Antibody Fv against a Photorhabdus luminescens helical domain: mutation notes

The site described here poses a mixed chemical problem. Two helices and the loops beside them present a few greasy and aromatic side chains, but these are interrupted by hydroxyls, amides and charged groups, including an arginine and a lysine. A binder has to cover the greasy parts without stranding polar groups, and has to answer the positive charges without setting acid against acid.

The target was a small, largely helical protein sequence from Photorhabdus luminescens subsp. laumondii TTO1, possibly one domain of a longer protein. The binder was an antibody Fv with a heavy chain (HC) and a light chain (LC). The structures were models, and the direction of every change in binding was a computational prediction that no measurement has confirmed. Whether any of these designs really binds is unknown.

Target sequence: MINEQDIYERIKQVLANAPRNQYTAELHLQMIKYADELKNITAKDFCEGVGLTQSFGTEFSKMRNLTQRLKTAGLNTDLL

Starting HC and LC, the first parent sequence: VH: QVQLVQSGAEVKKPGSSVKVSCKASGGTSIYSSVGWVRQAPGQGLEWMGVIKLINGAADYPQRFQGRVTITADESTATAYMELRSLRSDDTAVYYCARTPPNTVGPDIYAYWGQGTLVTVSS VL: DIQMTQSPSSLSASVGDRVTITCRASDMVYYFLNWYQHKPGEAPKLLIYSASYLQTGVPSRFSGSGSGTDFTLTINNLQPEDFATYYCQQDYSEYISFGGGTKVEIK

This is the structural model for those sequences.
């Protein structure tokens, strides 16, 4: 079972290293990557855990809602 | 509280270079970025570039590409901005600015240095 | 590059007034928009981040709104210390840009 704090730290690392023109794309990909592991986490807790402003809460909810359909279409989240 | 202290005012001749330092104290983080912003007399704020502390990657607007270099030394918590081939229209107050240590993401400049006046005259 | 256009470039107001400043982006910046106050002889000060969030220590008479390309900074009950130049800044693009500034002057 993946620890939520470990997930938040992994996301922080990826975002901090992302090229500036890829930040939003990378954020969305990370939200999709961990959607299943974070399915019971509130958008508020996600933003606080990663160190994001609360404006990203809506983005988190949207990406989580999309993930199952993307996986059914063949997305392998382990490769994100 | 993060505090940023910049090096002192400089008077330079056209064609020379200037290197301004920006030392941070208080809770710093590798997740922060350090940006540089200047204001020439009677003008607005102008972004000069940014460095990411986690990996040292720097980005510059095209108008400064080739003339500006931004670096950081994490051991001394100090960032530097060097502007080369100075012209009289480079006379300005130069500010460093930092993103918060507890936020990863876009460049929200929450902390600012006191400013460094660089005067370029013959 | 994304250009930020502020309006008006200057305005005159009295203590107690409500002041509204607009900022328009030349391309989509979503909510990646910050507002700064700048007074002569001082460093810029962050007021609003992510379009509408008030920075710690900033009086609640300041507020921000908007998303996408059109943004507004509102100062209610203008105080003597609010006479300054205000700048919007987008941080969505690879290259950050500031608006041209709005100078708020005492009438």
């Amino acid at each position: 079972m993946i620890n939520e704090q470990d997930i938040y730290e992994r996301i922080k690392q990826v975002l901090a290293n992302a090229p500036r023109n890829q930040y939003t794309a990378e954020l969305h990909l990370q939200m999709i990557k961990y959607a299943d592991e974070l399915k019971n986490i509130t958008a508020k807790d996600f933003c606080e855990g990663v160190g994001l402003t609360q404006s990203f809460g809506t983005e988190f909810s949207k990406m989580r809602n999309l993930t199952q359909r993307l996986k059914t279409a063949g997305l392998n989240t382990d490769l994100l | 509280q993060v505090q940023l202290v910049q090096s002192g005012a400089e008077v330079k001749k056209p064609g020379s270079s200037v290197k301004v330092s920006c030392k941070a104290s208080g809770g710093t983080s590798i997740y922060s970025s350090v940006g540089w912003v200047r204001q020439a007399p009677g003008q607005g704020l102008e972004w000069m570039g940014v460095i990411k502390l986690i990996n040292g990657a720097a980005d510059y607007p095209q108008r400064f590409q080739g003339r500006v270099t931004i670096t950081a030394d994490e051991s001394t918590a100090t960032a530097y901005m060097e502007l080369r081939s100075l012209r009289s229209d480079d006379t300005a107050v130069y500010y460093c600015a930092r993103t918060p240590p507890n936020t990863v993401g876009p460049d929200i400049y929450a902390y600012w240095g006191q400013g460094t006046l660089v005067t370029v005259s013959s | 590059d994304i250009q930020m256009t502020q309006s008006p470039s200057s305005l005159s107001a009295s203590v107690g007034d409500r002041v509204t400043i607009t900022c328009r982006a030349s391309d989509m910046v979503y909510y990646f928009l910050n507002w700064y106050q700048h007074k002569p002889g001082e460093a810029p000060k962050l007021l609003i981040y992510s379009a509408s969030y008030l920075q710690t220590g900033v009086p609640s008479r300041f507020s921000g709104s908007g998303s996408g390309t059109d943004f507004t900074l509102t100062i209610n009950n203008l105080q003597p210390e609010d006479f300054a130049t205000y700048y919007c800044q987008q941080d969505y693009s690879e290259y950050i840009s500031f608006g041209g500034g709005t100078k708020v002057e005492i009438k």

Numbering runs sequentially along each chain as shown, not by an antibody scheme. In the starting model, HC Tyr31 lay over target Glu9, Lys12, Gln13 and Ala16 on one helix. CDR-H3 reached target Tyr23 and Val50, and HC Asp107 formed a salt bridge with target Arg20. The light chain covered target Thr53, Ser55 and Phe56, and its CDR-L3 met Arg20 and Asn21.

The first mutant carried two mutations in CDR-H3, HC P106D and HC I108D. Pro106 had packed against target Tyr23, while Ile108 sat at the edge of the interface, just reaching target Thr53. The pair was predicted to impair binding, and the parent sequence was kept. The model did not place either new aspartate reliably, so their contacts are unknown. A plausible reason is that two negative charges suited a largely uncharged, partly aromatic patch poorly, but the mutations were not separated.

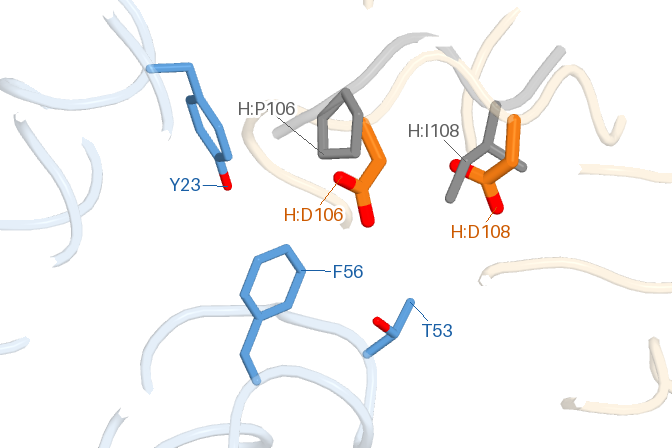
Close-up of HC P106D and HC I108D, with old side chains gray, new ones orange, and target Tyr23, Thr53 and Phe56 in blue. The close-ups each come from a single predicted structure, whose polar contacts are dashed; a bond that most other predictions lack is treated as absent in the text.

The next mutant combined HC Y31H in CDR-H1 with HC P106Y in CDR-H3. Tyr31 had hydrogen-bonded to target Glu9 and Gln13 and packed on Lys12, Gln13 and Ala16; Pro106 had its contact with target Tyr23. Together the mutations were expected to reduce affinity by a large margin, and neither was carried forward. Again the new side chains had no dependable position in the model, so the contacts offered no explanation, and the loss could not be assigned to either one.

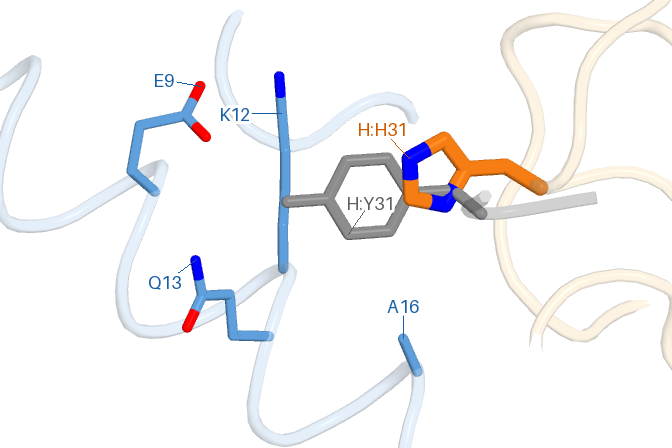
Close-up of HC Y31H beside target Glu9, Lys12, Gln13 and Ala16.

Another double mutant paired HC P106L with LC S50D. The proline still touched target Tyr23, and LC Ser50, in CDR-L2, hydrogen-bonded to target Thr53. This mutant was predicted to improve binding, and both mutations entered the parent sequence. Leu106 packed on target Phe56 as well as Tyr23, and Asp50 hydrogen-bonded to and packed on both Thr53 and Ser55. Some contacts were lost elsewhere, among them the salt bridge from HC Asp107 to target Arg20. The likely gain was a larger greasy side chain on the aromatics and an acid beside two hydroxyls, though the shares of the two are unknown.

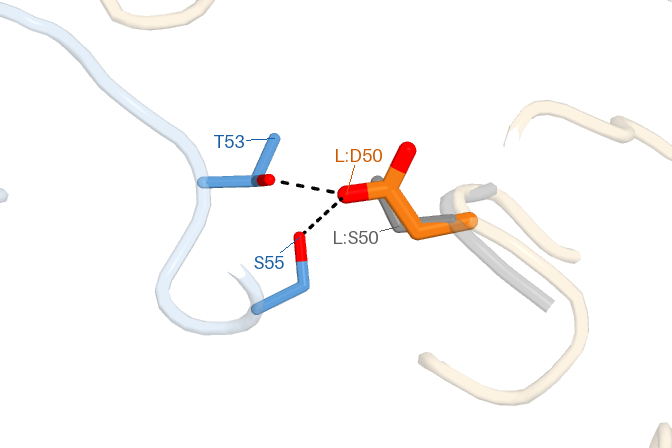
Close-up of LC S50D beside target Thr53 and Ser55.

HC T103L changed another CDR-H3 position. Thr103 had met the target through its backbone, in a backbone-to-backbone hydrogen bond with Gly51. The mutant came out ahead in the prediction, and Leu103 joined the parent sequence. The leucine side chain packed on target Leu52 and Thr53. Since this mutation was made alone, the gain belongs to it, and the added hydrophobic contact with Leu52 is the probable reason.

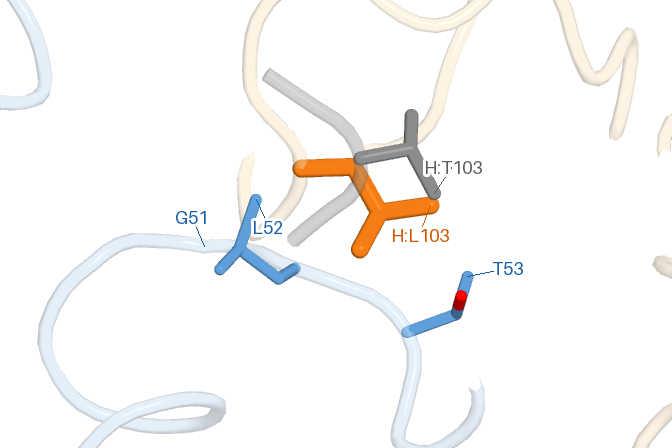
Close-up of HC T103L beside target Gly51, Leu52 and Thr53.

LC D91Y fell in CDR-L3, where the backbone of Asp91 had hydrogen-bonded to target Arg20. The mutation was predicted to be beneficial and was carried forward. Tyr91 itself made no lasting contact with the target. Instead, changes appeared on the heavy chain: Asp107 regained its salt bridge with target Arg20, Asp59 packed on the same arginine, and Leu106 reached Leu52. These may account for the gain, but the model does not show how a tyrosine at LC 91 would have brought them about.

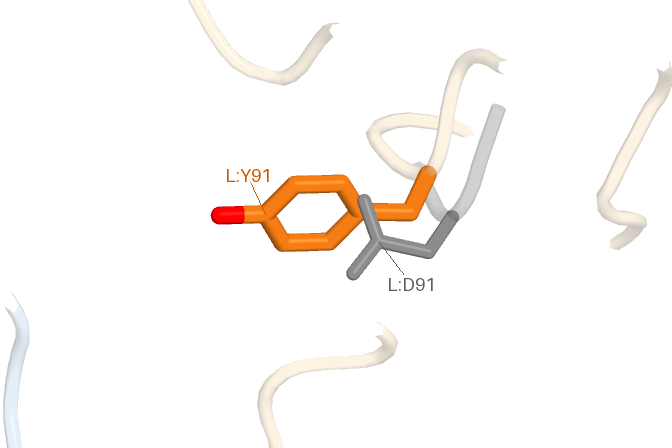
Close-up of LC D91Y, with no target residue near enough to be drawn.

HC Y31F returned to CDR-H1. In the parent sequence at this stage, the tyrosine hydrogen-bonded to target Glu9 and Gln13 and packed on Lys12 and Ala16. The mutation was predicted to be neutral, and Tyr31 stayed. Phe31 gave up both hydrogen bonds but packed on Lys12, Gln13 and Ala16. The retained aromatic packing probably made up for the missing hydroxyl.

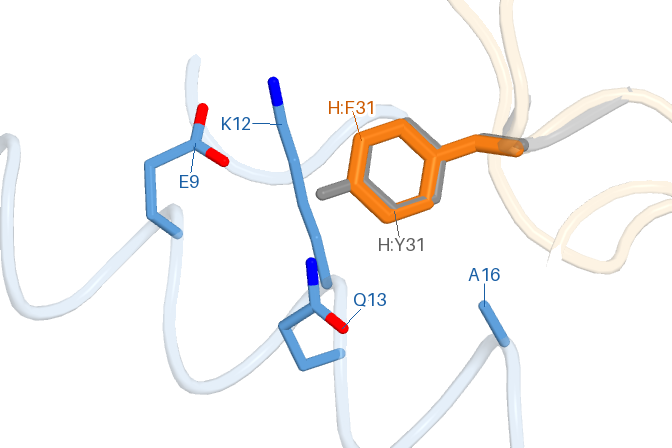
Close-up of HC Y31F beside target Glu9, Lys12, Gln13 and Ala16.

On the other chain, LC Y31N altered CDR-L1, where Tyr31 packed on target Ser55 and Phe56. Little change in affinity was expected, and the parent sequence stood. Asn31 came only marginally close to Ser55 and no longer covered Phe56. A loss might have been anticipated from that, so the contacts do not explain the neutral result.

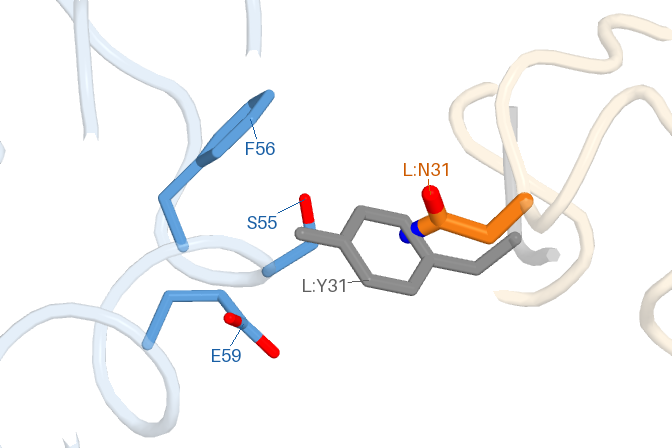
Close-up of LC Y31N beside target Ser55, Phe56 and Glu59.

At the same position, LC Y31F again replaced the tyrosine that packed on target Ser55 and Phe56. This mutant was expected to enhance affinity, and Phe31 was taken into the parent sequence. It packed on the same two residues, while LC Tyr53 lost its packing on Ser55. With the direct contacts unchanged, the likeliest benefit was the removal of a polar hydroxyl from a ring resting partly on another aromatic.

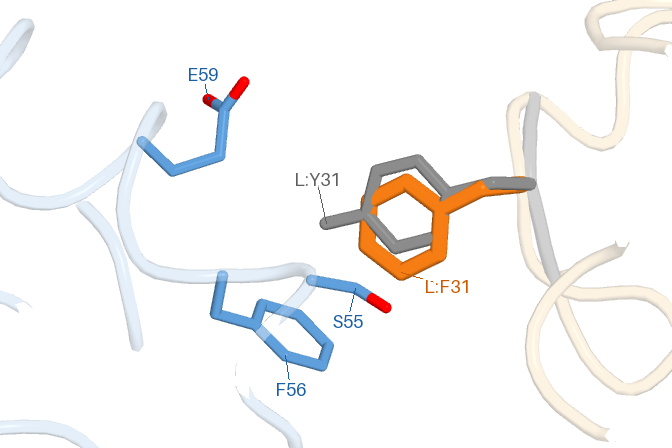
Close-up of LC Y31F beside target Ser55, Phe56 and Glu59.

HC Y31D put an acid where the CDR-H1 tyrosine hydrogen-bonded to target Glu9 and Gln13 and packed on Lys12 and Ala16. It was predicted to be deleterious, and Tyr31 was retained. Asp31 did form a salt bridge with target Lys12, but the aromatic packing and the hydrogen bonds to Glu9 and Gln13 were gone. One salt bridge apparently did not repay those losses, and a negative charge close to Glu9 is unlikely to have helped.

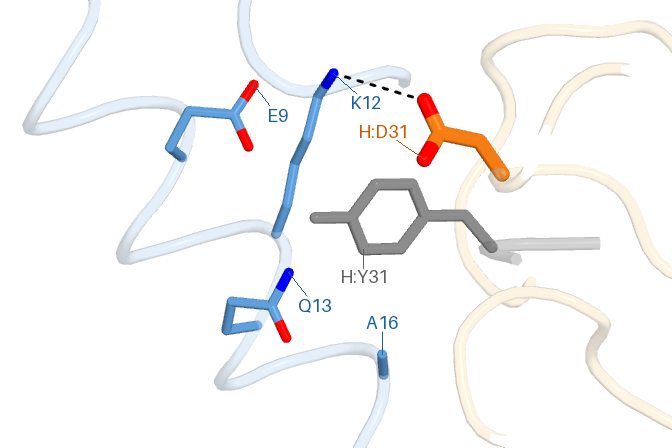
Close-up of HC Y31D beside target Glu9, Lys12, Gln13 and Ala16.

HC N102T lay near the start of CDR-H3, where Asn102 only grazed target Gly51. Binding was predicted to be essentially unchanged, and the parent sequence kept its asparagine. Thr102 touched Gly51 just as lightly, which fits a side chain with little part in the interface.

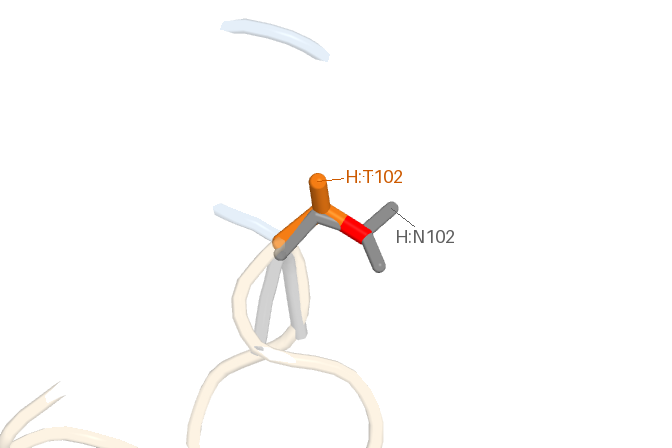
Close-up of HC N102T, with no target residue near enough to be drawn.

HC G105L, also in CDR-H3, replaced a glycine that made slight contact with target Tyr23. The prediction was neutral, so Gly105 remained. Leu105 packed on target Ala16, and HC Lys52 gained a hydrogen bond to that residue's backbone. Against this, HC Asn55 lost its hydrogen bond to target Asn17 and HC Val104 its packing on Ala16. The gains and losses probably offset each other.

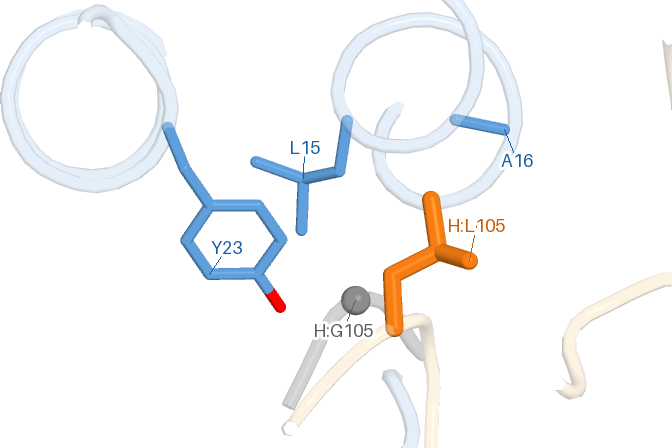
Close-up of HC G105L beside target Leu15, Ala16 and Tyr23.

LC Y53M changed a CDR-L2 tyrosine which, in the current parent sequence, lay at the margin of target Gln54 and Ser55. The mutation was expected to leave affinity about where it was, and it was not adopted. Met53 kept a faint contact with Ser55 alone. So weak a starting contact left little to lose.

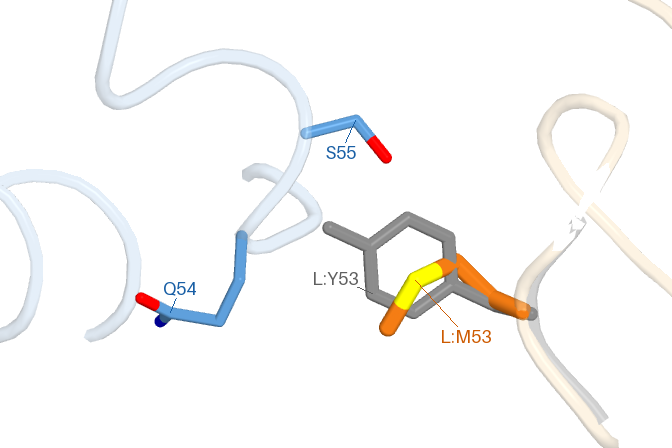
Close-up of LC Y53M beside target Gln54 and Ser55.

LC Y53S went further at that position, exchanging the same loosely placed tyrosine, near target Gln54 and Ser55, for a much smaller residue. It too was predicted to be neutral, and Tyr53 stayed in the parent sequence. Ser53 just touched Ser55. That a large aromatic, a flexible thioether and a small hydroxyl all scored alike suggests that the side chain here mattered little.

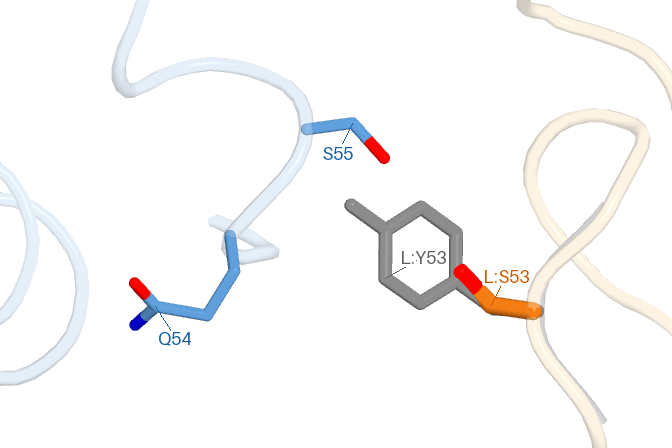
Close-up of LC Y53S beside target Gln54 and Ser55.

LC D50Q tested CDR-L2 again. Asp50 hydrogen-bonded to and packed on both target Thr53 and Ser55. The mutant came out far behind in the prediction, and the aspartate was kept. Gln50 held on to Thr53 but lost Ser55 altogether, and HC Val50 and HC Asp59 lost their packing on target Arg20. New packing by HC Tyr31 and HC Ile54 did not compensate. Glutamine is polar but longer and uncharged, so it was probably a poor stand-in for a short acid reaching two hydroxyls.

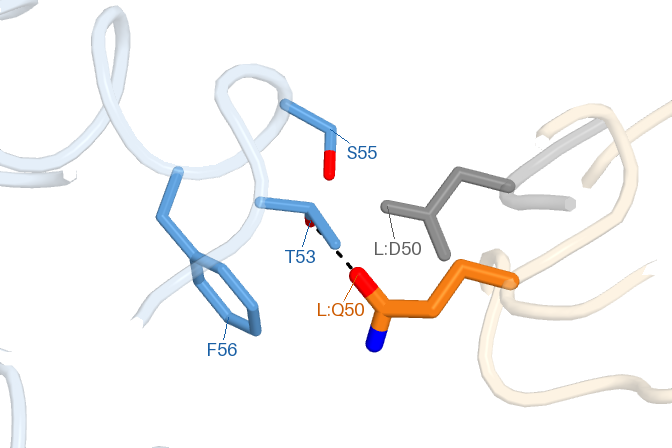
Close-up of LC D50Q beside target Thr53, Ser55 and Phe56.

HC N102R placed a long, positively charged side chain where Asn102 brushed target Gly51. It was predicted to be neutral, and the parent sequence was unchanged. Arg102 also made only a fleeting contact with Gly51. As with threonine, the likely reason is that this side chain found no real partner on the target.

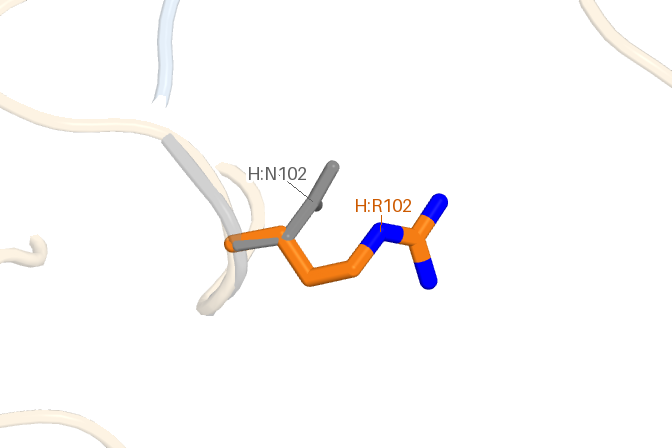
Close-up of HC N102R, with no target residue near enough to be drawn.

The double mutant HC L103N and HC V104M altered neighboring CDR-H3 residues. Leu103 packed on target Leu52 and Thr53. Val104 packed on Lys12, Leu15 and Ala16, and its backbone hydrogen-bonded to Tyr23 and to the backbone of Gly51. The pair was predicted to impair binding severely, and both original residues stayed. Asn103 lost Leu52 and came only slightly near Gly51 and Thr53. Met104 kept the backbone hydrogen bonds and packed on Lys12, Ala16, Val50 and Gly51, but no longer on Leu15. Replacing a greasy leucine with a polar amide is a reasonable suspect, but the two effects were never separated.

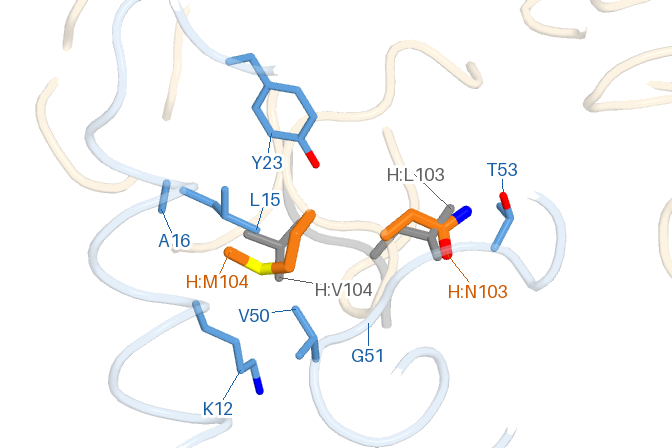
Close-up of HC V104M and HC L103N beside target Lys12, Leu15, Ala16, Tyr23, Val50, Gly51 and Thr53.

HC L106Y acted on the leucine that packed on target Tyr23, Leu52 and Phe56. On its own, the mutation was expected to reduce affinity, and Leu106 was retained. Tyr106 packed on the same three residues, and HC Tyr31 and HC Ile54 even gained packing on target Gln13 and Asn17. The contact pattern therefore does not explain the loss; the tyrosine's greater bulk or its polar hydroxyl may have fitted this greasy spot less well.

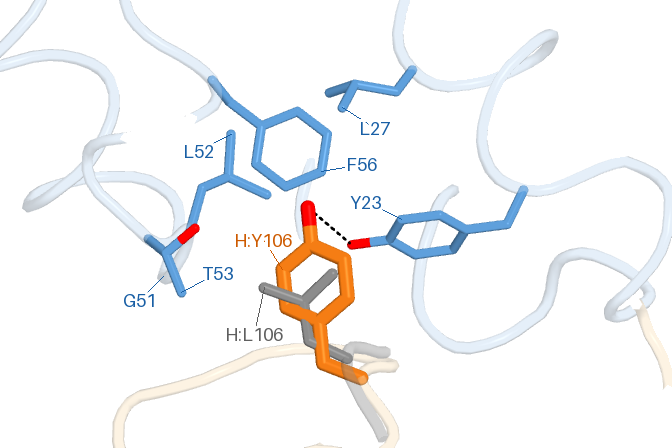
Close-up of HC L106Y beside target Tyr23, Leu27, Gly51, Leu52, Thr53 and Phe56.

A further mutant joined HC L106Y to LC F31Y. Leu106 packed on target Tyr23, Leu52 and Phe56, and LC Phe31 on Ser55 and Phe56. The combination was predicted to be strongly deleterious, and the parent sequence was left as it was. Tyr106 added packing on Thr53, but LC Tyr31 lost Phe56 and LC Asp50 lost its packing on Ser55. Each mutation had an unfavorable comparison of its own: L106Y as a single mutant, and Tyr31 in the earlier contest with Phe31. A tyrosine hydroxyl at both places probably suited the greasy surface poorly.

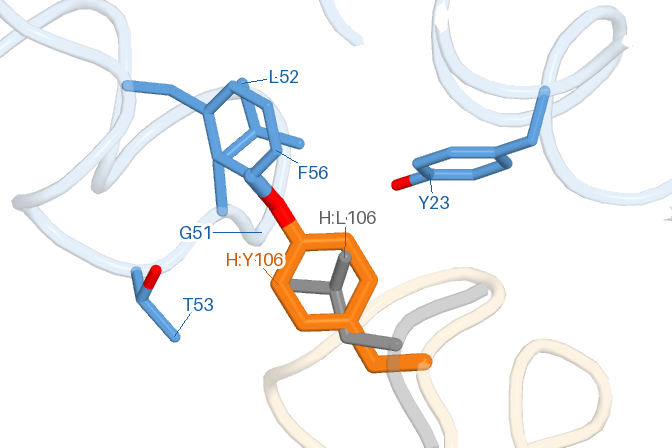
Close-up of HC L106Y in the double mutant, beside target Tyr23, Gly51, Leu52, Thr53 and Phe56.

The best design overall was therefore the parent sequence that had stood since LC Y31F. It differed from the start by HC T103L, HC P106L, LC Y31F, LC S50D and LC D91Y, and its predicted binding was far better than that of the starting design.

Best design, HC and LC: VH: QVQLVQSGAEVKKPGSSVKVSCKASGGTSIYSSVGWVRQAPGQGLEWMGVIKLINGAADYPQRFQGRVTITADESTATAYMELRSLRSDDTAVYYCARTPPNLVGLDIYAYWGQGTLVTVSS VL: DIQMTQSPSSLSASVGDRVTITCRASDMVYFFLNWYQHKPGEAPKLLIYDASYLQTGVPSRFSGSGSGTDFTLTINNLQPEDFATYYCQQYYSEYISFGGGTKVEIK

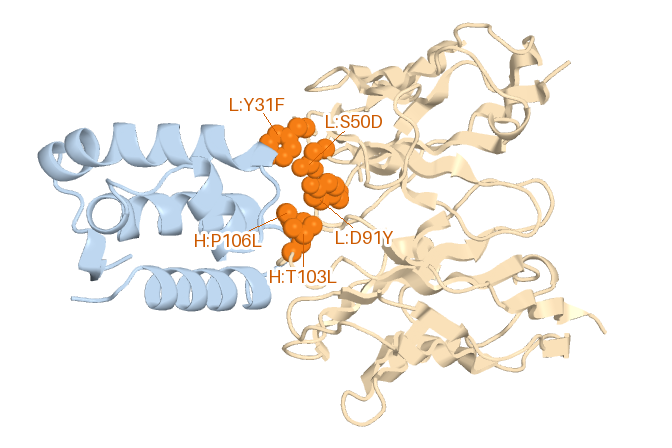
The whole final complex, with the target pale blue, the binder pale orange, and the side chains that differ from the start shown as orange spheres.

Taken together, the predictions favored a binder that meets this target's greasy patch with greasy side chains. At HC 103, leucine on target Leu52 and Thr53 was preferred to threonine; asparagine fell far behind, though only alongside V104M. At HC 106, leucine on Tyr23, Leu52 and Phe56 was preferred to tyrosine. It had replaced proline only in company with LC S50D, and aspartate there did poorly only in company with I108D. At LC 31, phenylalanine against Ser55 and Phe56 was favored over tyrosine, while asparagine matched tyrosine despite losing contact.

Two positions had narrower demands. HC 31 called for an aromatic ring over the helix bearing Glu9, Lys12, Gln13 and Ala16: phenylalanine equaled tyrosine, and aspartate was worse. Histidine also did badly, but only together with P106Y. LC 50 favored aspartate, which reached both Thr53 and Ser55, and glutamine was a costly replacement. LC 91 favored tyrosine over aspartate for reasons the contacts leave unclear.

HC 102, HC 105 and LC 53 tolerated the changes tried, so they offered little leverage. Acids near target Arg20, such as HC Asp107 with its salt bridge, suit its positive charge, and HC Lys52 and HC Asn55 hydrogen-bonded to the neighboring Ala18 and Asn17, but none of these was mutated, so their importance is inferred from the model alone. The main things to avoid, on these predictions, are an acid at HC 31, tyrosine at HC 106, and the loss of the aspartate at LC 50.